Mutations in a helical minibinder against a putative Chromatiaceae transcriptional regulator

The binder covered a surface of helices and connecting loops on a putative transcriptional regulator from Chromatiaceae, where hydrophobic side chains lay among charged residues and exposed backbone. All structures and effects on binding reported here came from computation, not experiment.

Target sequence, possibly a single domain: MKPTYRLVRLAEGMGRTGLGRSAFYAAISDGFLPKPVKLGRASAWPEHELDSVVAAMIRGDSPELLRDLVRRLHAERAHCGRDIAMPG

Starting binder, 84 residues: EEEEEEEEELEEEIEESLERIRRAARRGGRYAEAAARWLENAARQKRIGRALLERGGPSDRILRRWYLRTMRLVTRELLRAIDQ

Co-folded model of the target and the binder:
């Protein structure tokens, strides 16, 4: 696992994925991007999670594999810090 | 409308750029292996995009556009490296 501890906000997340705002949130809703981590009322995304999905897409992974990856990324949050991972 | 026009421009740029990468792969040299590997990945992404287009749902369209933008980004970076 690449040791990345950086959280990014919406504007940077959009830049890393190349998605506009509505498409970014639609991708989250459809299971192709991880849900944000809540920092109070603010939303942030682990940098490595966004980068992992983009890398999978670059490898030519299918949509089903992207959803599988997102599920695994969410599960890894639980190991990293119990009960801080996912809104929802 | 505007999004559909943007997708056509993306596809045209990608195809033109991939042809330049094909020439680089045939020439050999420093980047020939990277070019060949990217052409394989791009072919997979194009097949995925075609399947998404055939399904035609809202989620499929968003995802297809995302694959296209990603392909353009990587193709541009590879061409920039080759051209140096």
């Amino acid at each position: 696992m690449k040791p990345t501890y950086r959280l990014v906000r919406l504007a940077e997340g959009m830049g890393r994925t190349g998605l506009g705002r509505s498409a970014f949130y639609a991708a989250i809703s459809d299971g192709f991007l991880p849900k944000p981590v809540k920092l109070g009322r603010a939303s942030a995304w682990p940098e490595h999670e966004l980068d992992s999905v983009v890398a999978a897409m670059i490898r030519g992974d299918s949509p089903e594999l992207l959803r599988d990856l997102v599920r695994r990324l969410h599960a890894e949050r639980a190991h990293c810090g119990r009960d801080i991972a996912m809104p929802g | 409308e505007e999004e559909e026009e943007e997708e056509e421009e993306l596809e045209e740029e990608i195809e033109e750029s991939l042809e330049r990468i094909r020439r680089a792969a045939r020439r050999g040299g420093r980047y020939a292996e990277a070019a060949a590997r990217w052409l394989e990945n791009a072919a997979r992404q194009k097949r995925i995009g075609r399947a998404l287009l055939e399904r035609g749902g809202p989620s499929d369209r968003i995802l297809r556009r995302w694959y296209l933008r990603t392909m353009r980004l990587v193709t541009r970076e590879l061409l920039r490296a080759i051209d140096q």

The binder's second helix lay along target residues Met57 to Pro63, while its third reached from target Thr17 and Leu19 across Asp30, Phe32 and Leu33 to Met57 and Ile58. Each variant was made from, and compared with, the current lead, the best design to that point.

1. Ser59Ala, in the third helix, weakened predicted binding. The serine had hydrogen-bonded to target Asp30, whereas alanine only rested against it, and binder Trp38 lost contact with target Ile58. The carboxylate probably favored a polar partner. The starting design remained the lead.

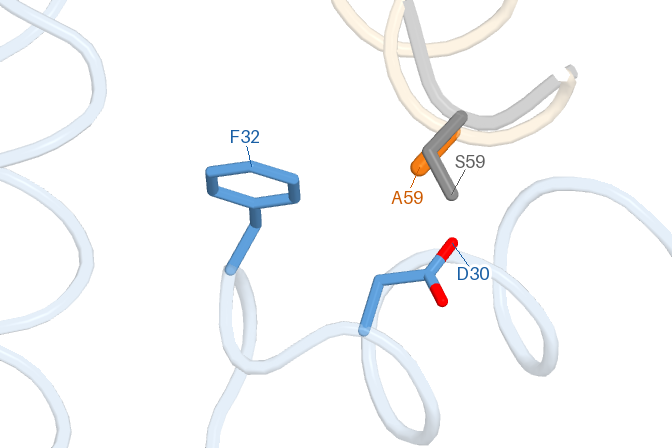
Ser59Ala near target Asp30 and Phe32, with the old side chain gray, the new one orange and target residues blue. Throughout, dashed lines are the polar contacts of just the one model drawn; the text follows the consensus of the predictions, so the two can differ.

2. Ile62Arg, also in the third helix, was expected to enhance affinity. Isoleucine had packed against target Ala23; arginine lay against target Ala26 and formed a salt bridge with Asp30. Binder Leu52 also gained contact with target Pro63. A long, positive side chain seemed to suit this mix of small nonpolar residues and an acid. This variant became the lead.

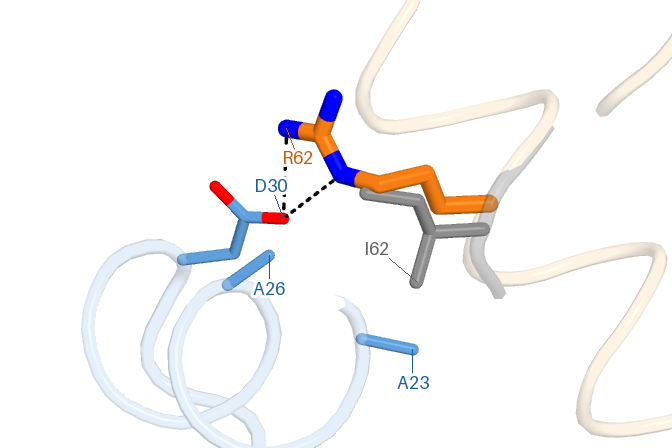
Ile62Arg with target Ala23, Ala26 and Asp30.

3. With Glu2Ser and Leu73Arg, the modelled interaction became stronger. Position 2, in the first helix, had no stable target contact before or after. In the third helix, Leu73 had none either, while arginine grazed target Arg16 and Val54. The binder's Leu52 contact was lost. The arginine's reach may have helped, but this pair did not separate the effects. Both mutations were kept.

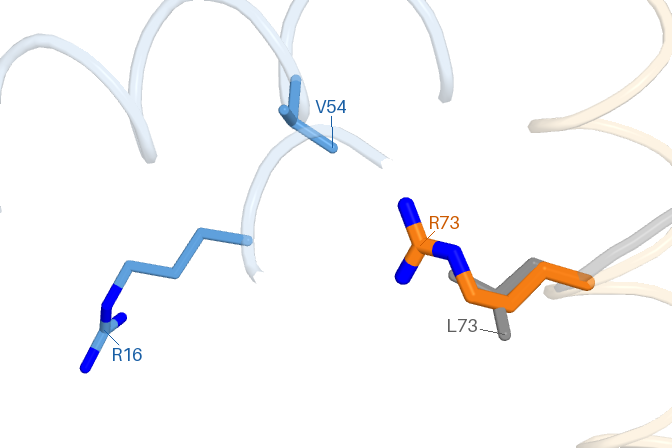
Leu73Arg with target Arg16 and Val54.

4. Arg26Glu with Trp38Arg strengthened predicted binding. Position 26, in the first helix, stayed off the interface. In the second helix, Trp38 had packed against target Ile58, which arginine only brushed. Binder Arg44 gained contact with target Gly60, and binder Gln45 lost its hydrogen bond to the Ile58 backbone. These shifts did not clearly explain the gain. The variant became the current lead, in which binder Arg73 hydrogen-bonded to the backbone of target Arg16.

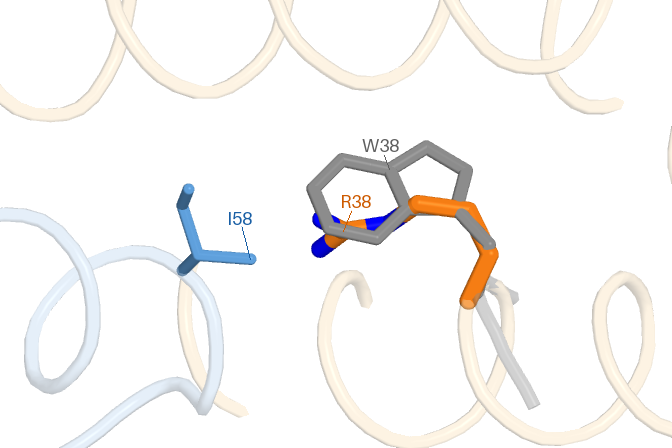
Trp38Arg beside target Ile58.

5. Arg62Val and Trp66Met, both in the third helix, were expected to reduce affinity sharply. Valine gave up the salt bridge to target Asp30 and only skimmed Ala23, Ala26 and Ala27. Methionine kept the tryptophan's packing with target Leu19, Leu33 and Met57, but neither touched Thr17 nor bonded to its backbone. Either polar loss could have mattered, and new contacts from binder Arg69 to target Gly18 did not compensate. The lead was unchanged.

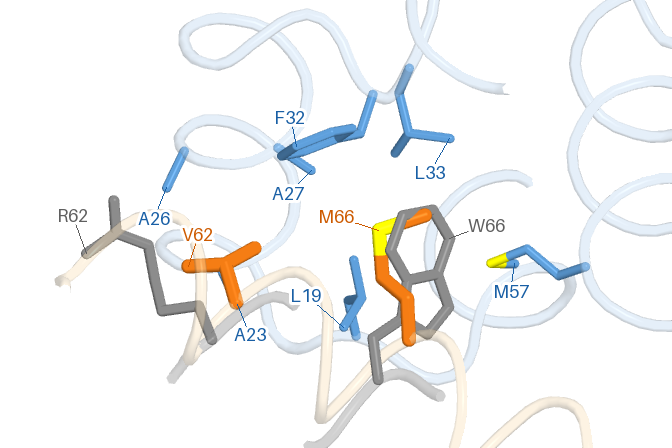
Trp66Met and Arg62Val with target Leu19, Ala23, Ala26, Ala27, Phe32, Leu33 and Met57.

6. Predicted binding was much weaker with Arg44Ile and Val74Met, and no reliable bound arrangement emerged. In the lead's second helix, Arg44 had hydrogen-bonded to the backbone of target Arg59 and lain against Gly60; in the third, Val74 had packed against target Ile58. Isoleucine's side chain cannot donate that bond, and methionine may have been too long. Neither was retained.

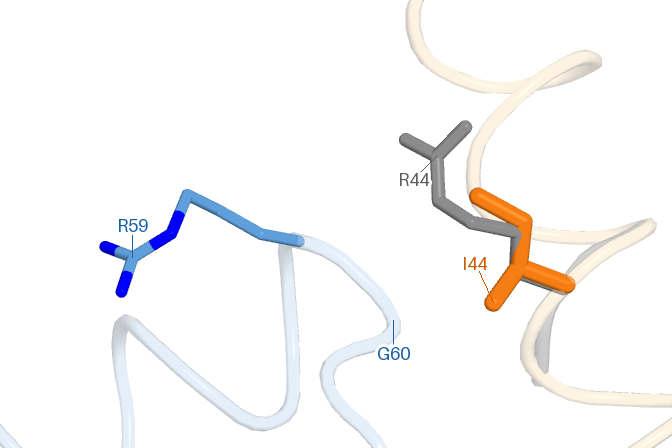
Arg44Ile superimposed on the lead's pose, near target Arg59 and Gly60.

7. Gln45Ser alone, in the second helix, greatly weakened the modelled interaction and left the binder's placement uncertain. Glutamine had hydrogen-bonded to the backbone of target Met57. Serine is also polar but was probably too short to reach, so Gln45 stayed.

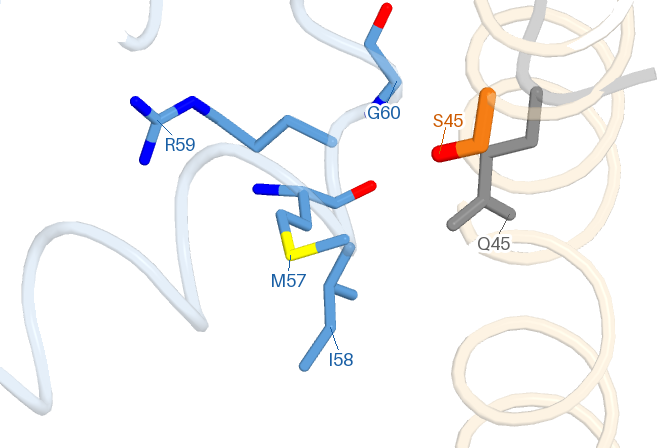
Gln45Ser overlaid on the lead's pose, with target Met57, Ile58, Arg59 and Gly60.

8. For Asn41Asp with Arg73Gln, expected affinity fell steeply, and the complex could not be modelled with confidence. Asn41, in the second helix, had rested against target Arg59, and binder Arg73 had bonded to the Arg16 backbone. An acid near target Arg59 might look favorable, but any benefit was not evident alongside the shorter, neutral residue at 73. The pair was dropped.

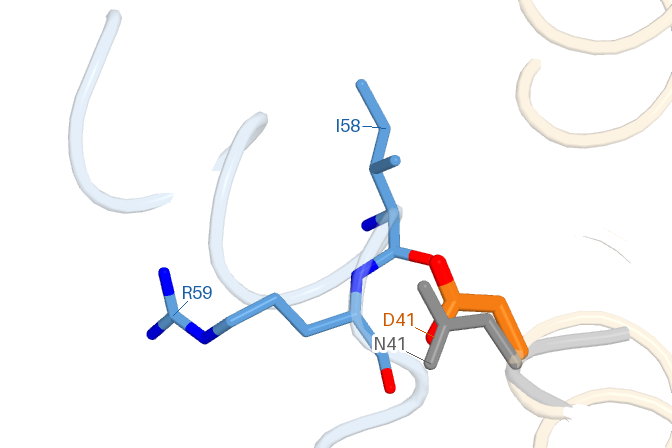
Asn41Asp placed on the lead's pose, beside target Ile58 and Arg59.

9. Asn41Ser plus Leu63Phe gave far weaker predicted binding. Serine exchanged contact with target Arg59 for a hydrogen bond to the Ile58 backbone. In the third helix, phenylalanine kept the leucine's contacts with target Phe32 and Pro63 and added Leu66. However, binder Tyr67 lost target Leu66, Ser59 lost its bond to target Asp30, and Arg44 left target Gly60. The larger ring may have displaced its neighbors, though it was not tested alone. The lead stood.

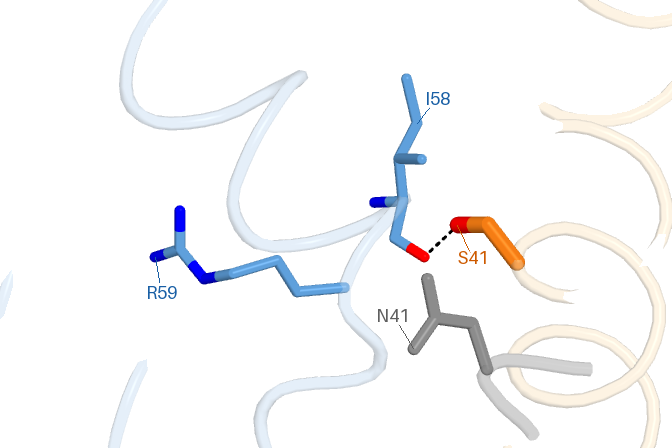
Asn41Ser with target Ile58 and Arg59.

10. Ile48Arg and Tyr67Met weakened the modelled interaction considerably. Ile48, in the second helix, had packed against target Ser62 and Pro63; arginine instead lay along Gly60 to Ser62 and bonded to the Gly60 backbone. In the third helix, methionine kept the tyrosine's contact with target Met57 but lost Leu66 and the hydrogen bond to the Asp61 backbone. Binder Arg55 gained a salt bridge with target Glu64, while Ser59 lost its bond to target Asp30. The new polar contacts apparently could not replace the original fit, and neither mutation was kept.

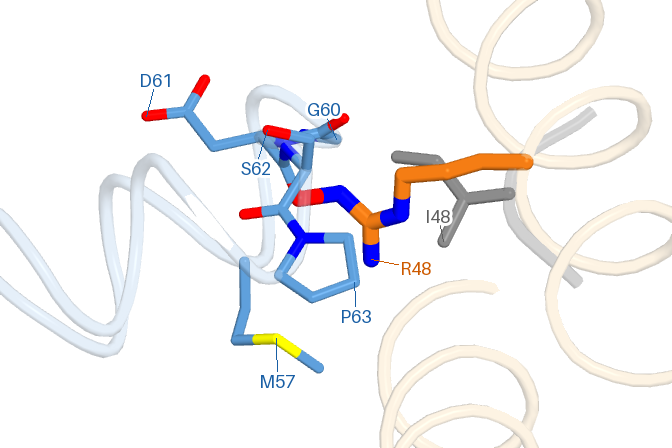
Ile48Arg with target Met57, Gly60, Asp61, Ser62 and Pro63.

11. Arg44Gln with Tyr67Phe was expected to reduce affinity greatly, and yielded no dependable pose. Phenylalanine lacks the hydroxyl that presumably bonded to the backbone of target Asp61, and glutamine is shorter than the arginine that had reached the Arg59 backbone. Both changes may have loosened the hold on this stretch of the target. Both were discarded.

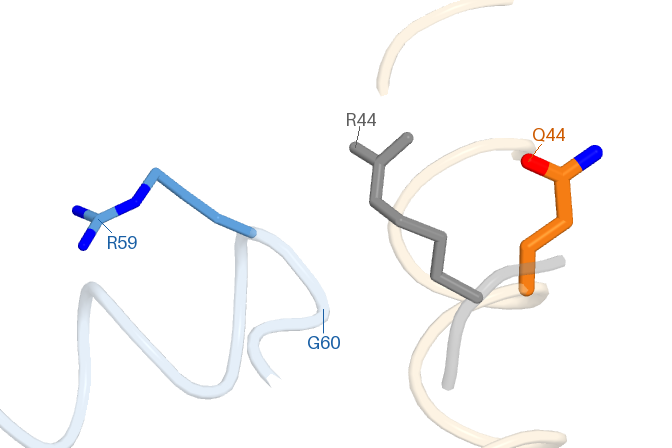
Arg44Gln superimposed on the lead's pose, with target Arg59 and Gly60.

12. Predicted binding was far weaker after Arg44Lys and Ile48Leu. Although both mutations were conservative, neither new residue held a stable contact where the originals had engaged target Arg59, Gly60, Ser62 and Pro63. Binder Asn41, Ser59 and Arg62 also lost contacts. Preserving charge and hydrophobicity was not enough, which suggested that shape mattered at one or both sites. The lead was retained.

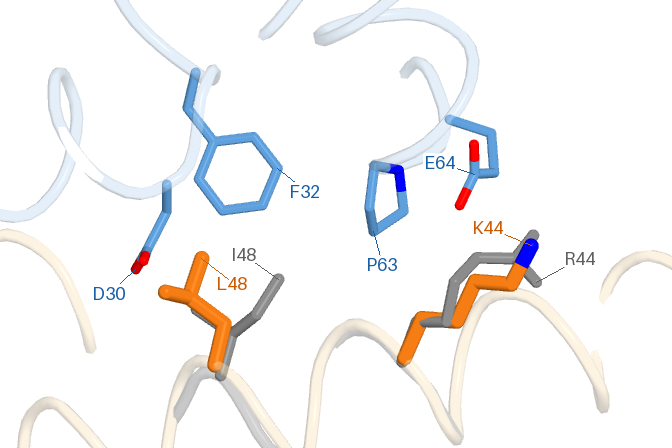
Ile48Leu and Arg44Lys, with the earlier binder laid onto the new pose and target Asp30, Phe32, Pro63 and Glu64 drawn.

13. Gln45Leu combined with Leu63Phe made the modelled interaction much weaker, with no trustworthy placement. Leucine could not supply the glutamine's bond to the target Met57 backbone, and phenylalanine again added bulk where Leu63 had met target Phe32 and Pro63. Their contributions could not be separated, and neither was carried forward.

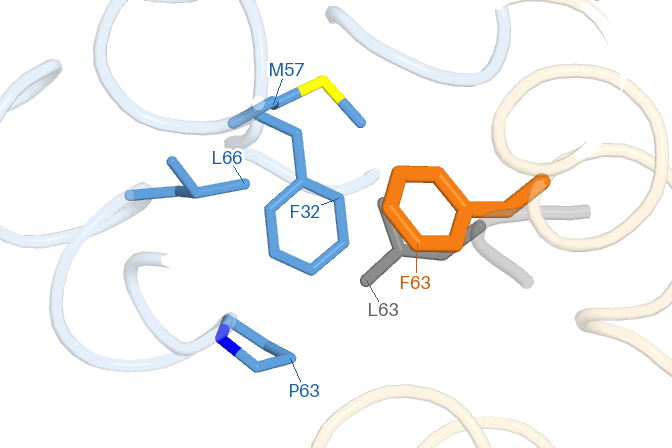
Leu63Phe overlaid on the lead's pose, with target Phe32, Met57, Pro63 and Leu66.

14. Arg38Trp and Arg73Leu, both returns to starting residues, reduced expected affinity. Tryptophan restored packing against target Ile58, and binder Gln45 regained its bond to that residue's backbone, while Arg44 lost target Gly60. Leucine gave up the bond to the target Arg16 backbone and made no stable contact, a plausible cause of the decline. The lead kept both arginines.

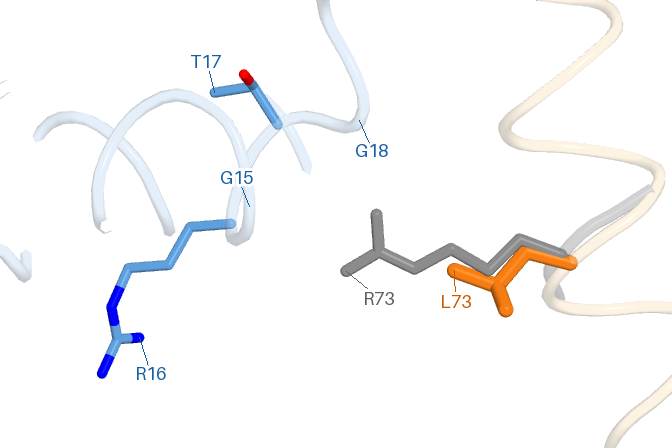
Arg73Leu with target Gly15, Arg16, Thr17 and Gly18.

15. Arg73Leu on its own weakened predicted binding greatly, leaving no confident model of the complex. This isolated the value of Arg73, probably through its bond to the target Arg16 backbone. The milder decline in variant 14 suggested that binder Trp38 could partly cushion the loss. Arg73 stayed.

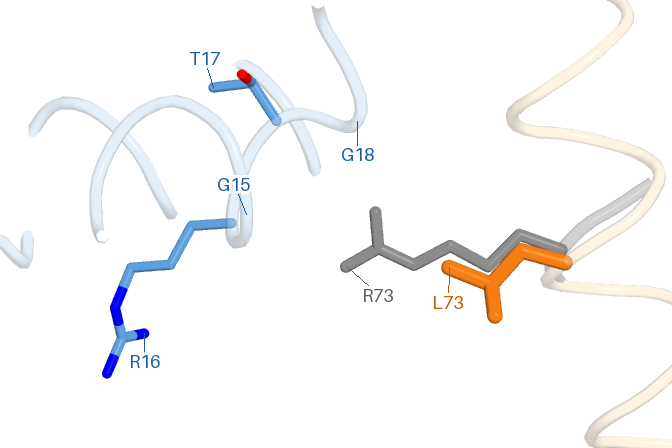
Arg73Leu placed on the lead's pose, with target Gly15, Arg16, Thr17 and Gly18.

16. The modelled interaction became far weaker with Arg38Glu and Arg44His, and the pose was unresolved. Arg38 had only brushed target Ile58, whereas Arg44 had bonded to the target Arg59 backbone. Histidine may have fallen short of that backbone, though the charge reversal at 38 could also have contributed. Neither was adopted.

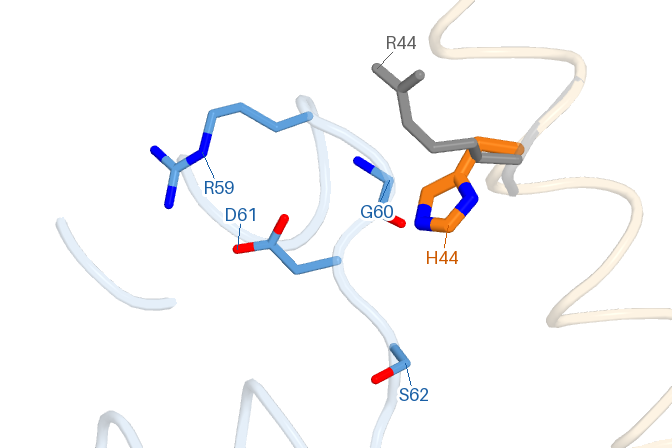
Arg44His superimposed on the lead's pose, with target Arg59, Gly60, Asp61 and Ser62.

17. Arg44Met with Ser59Arg was expected to lower affinity substantially, and no reliable pose was found. Methionine is long but lacks the donors to bond to the target Arg59 backbone. Arginine at binder position 59 could in principle pair with target Asp30, but may have crowded a site that serine had fitted. The lead did not change.

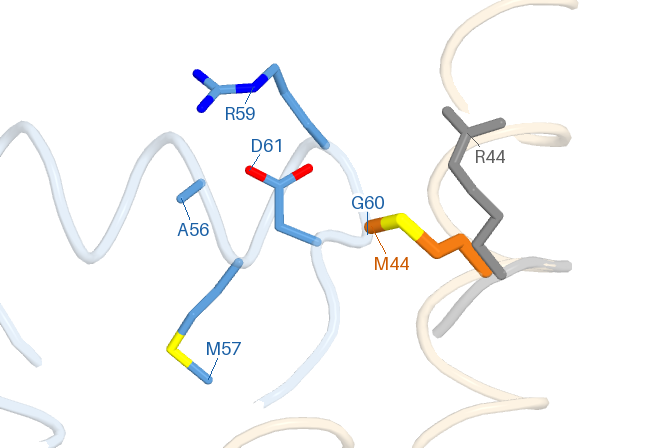
Arg44Met overlaid on the lead's pose, with target Ala56, Met57, Arg59, Gly60 and Asp61.

The best design overall was variant 4, carrying Glu2Ser, Arg26Glu, Trp38Arg, Ile62Arg and Leu73Arg. Its interface was modelled with confidence, and its predicted binding was much stronger than that of the starting design.

Final binder: ESEEEEEEELEEEIEESLERIRRAAERGGRYAEAAARRLENAARQKRIGRALLERGGPSDRRLRRWYLRTMRRVTRELLRAIDQ

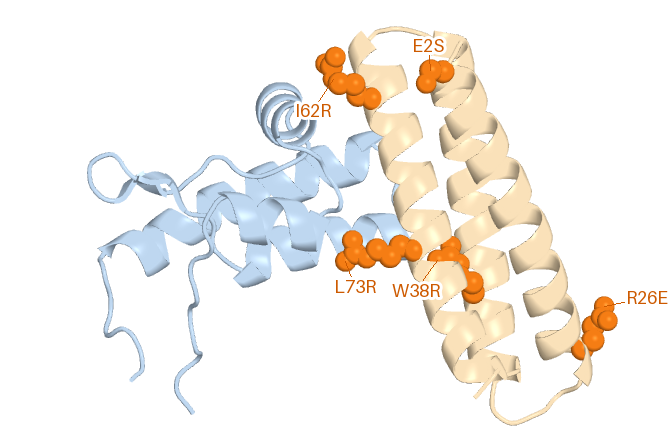
The final complex, with the target pale blue, the binder pale orange and side chains that differ from the start as orange spheres.

The predictions favored a hydrophobic center ringed by polar contacts. Binder Trp66 and Tyr67 supplied aromatic packing around target Leu19, Leu33, Met57 and Leu66 while bonding to the target backbone, and aliphatic Ile48, Leu63 and Val74 covered target Pro63, Phe32 and Ile58. Target Asp30 was best served by a small hydroxyl at binder position 59 and an arginine at 62. The target's exposed backbone favored long hydrogen-bond donors: binder Gln45, Arg73 and probably Arg44, next to Asn41 resting on target Arg59.

Single mutations supported the choices at binder positions 45, 59, 62 and 73, while the other preferences rested on contacts and paired changes. The predictions argued against shortening the donors or making them nonpolar and, less directly, against adding bulk at 63, removing the polar groups of Trp66 and Tyr67, or assuming that similar residues were interchangeable at 44 and 48.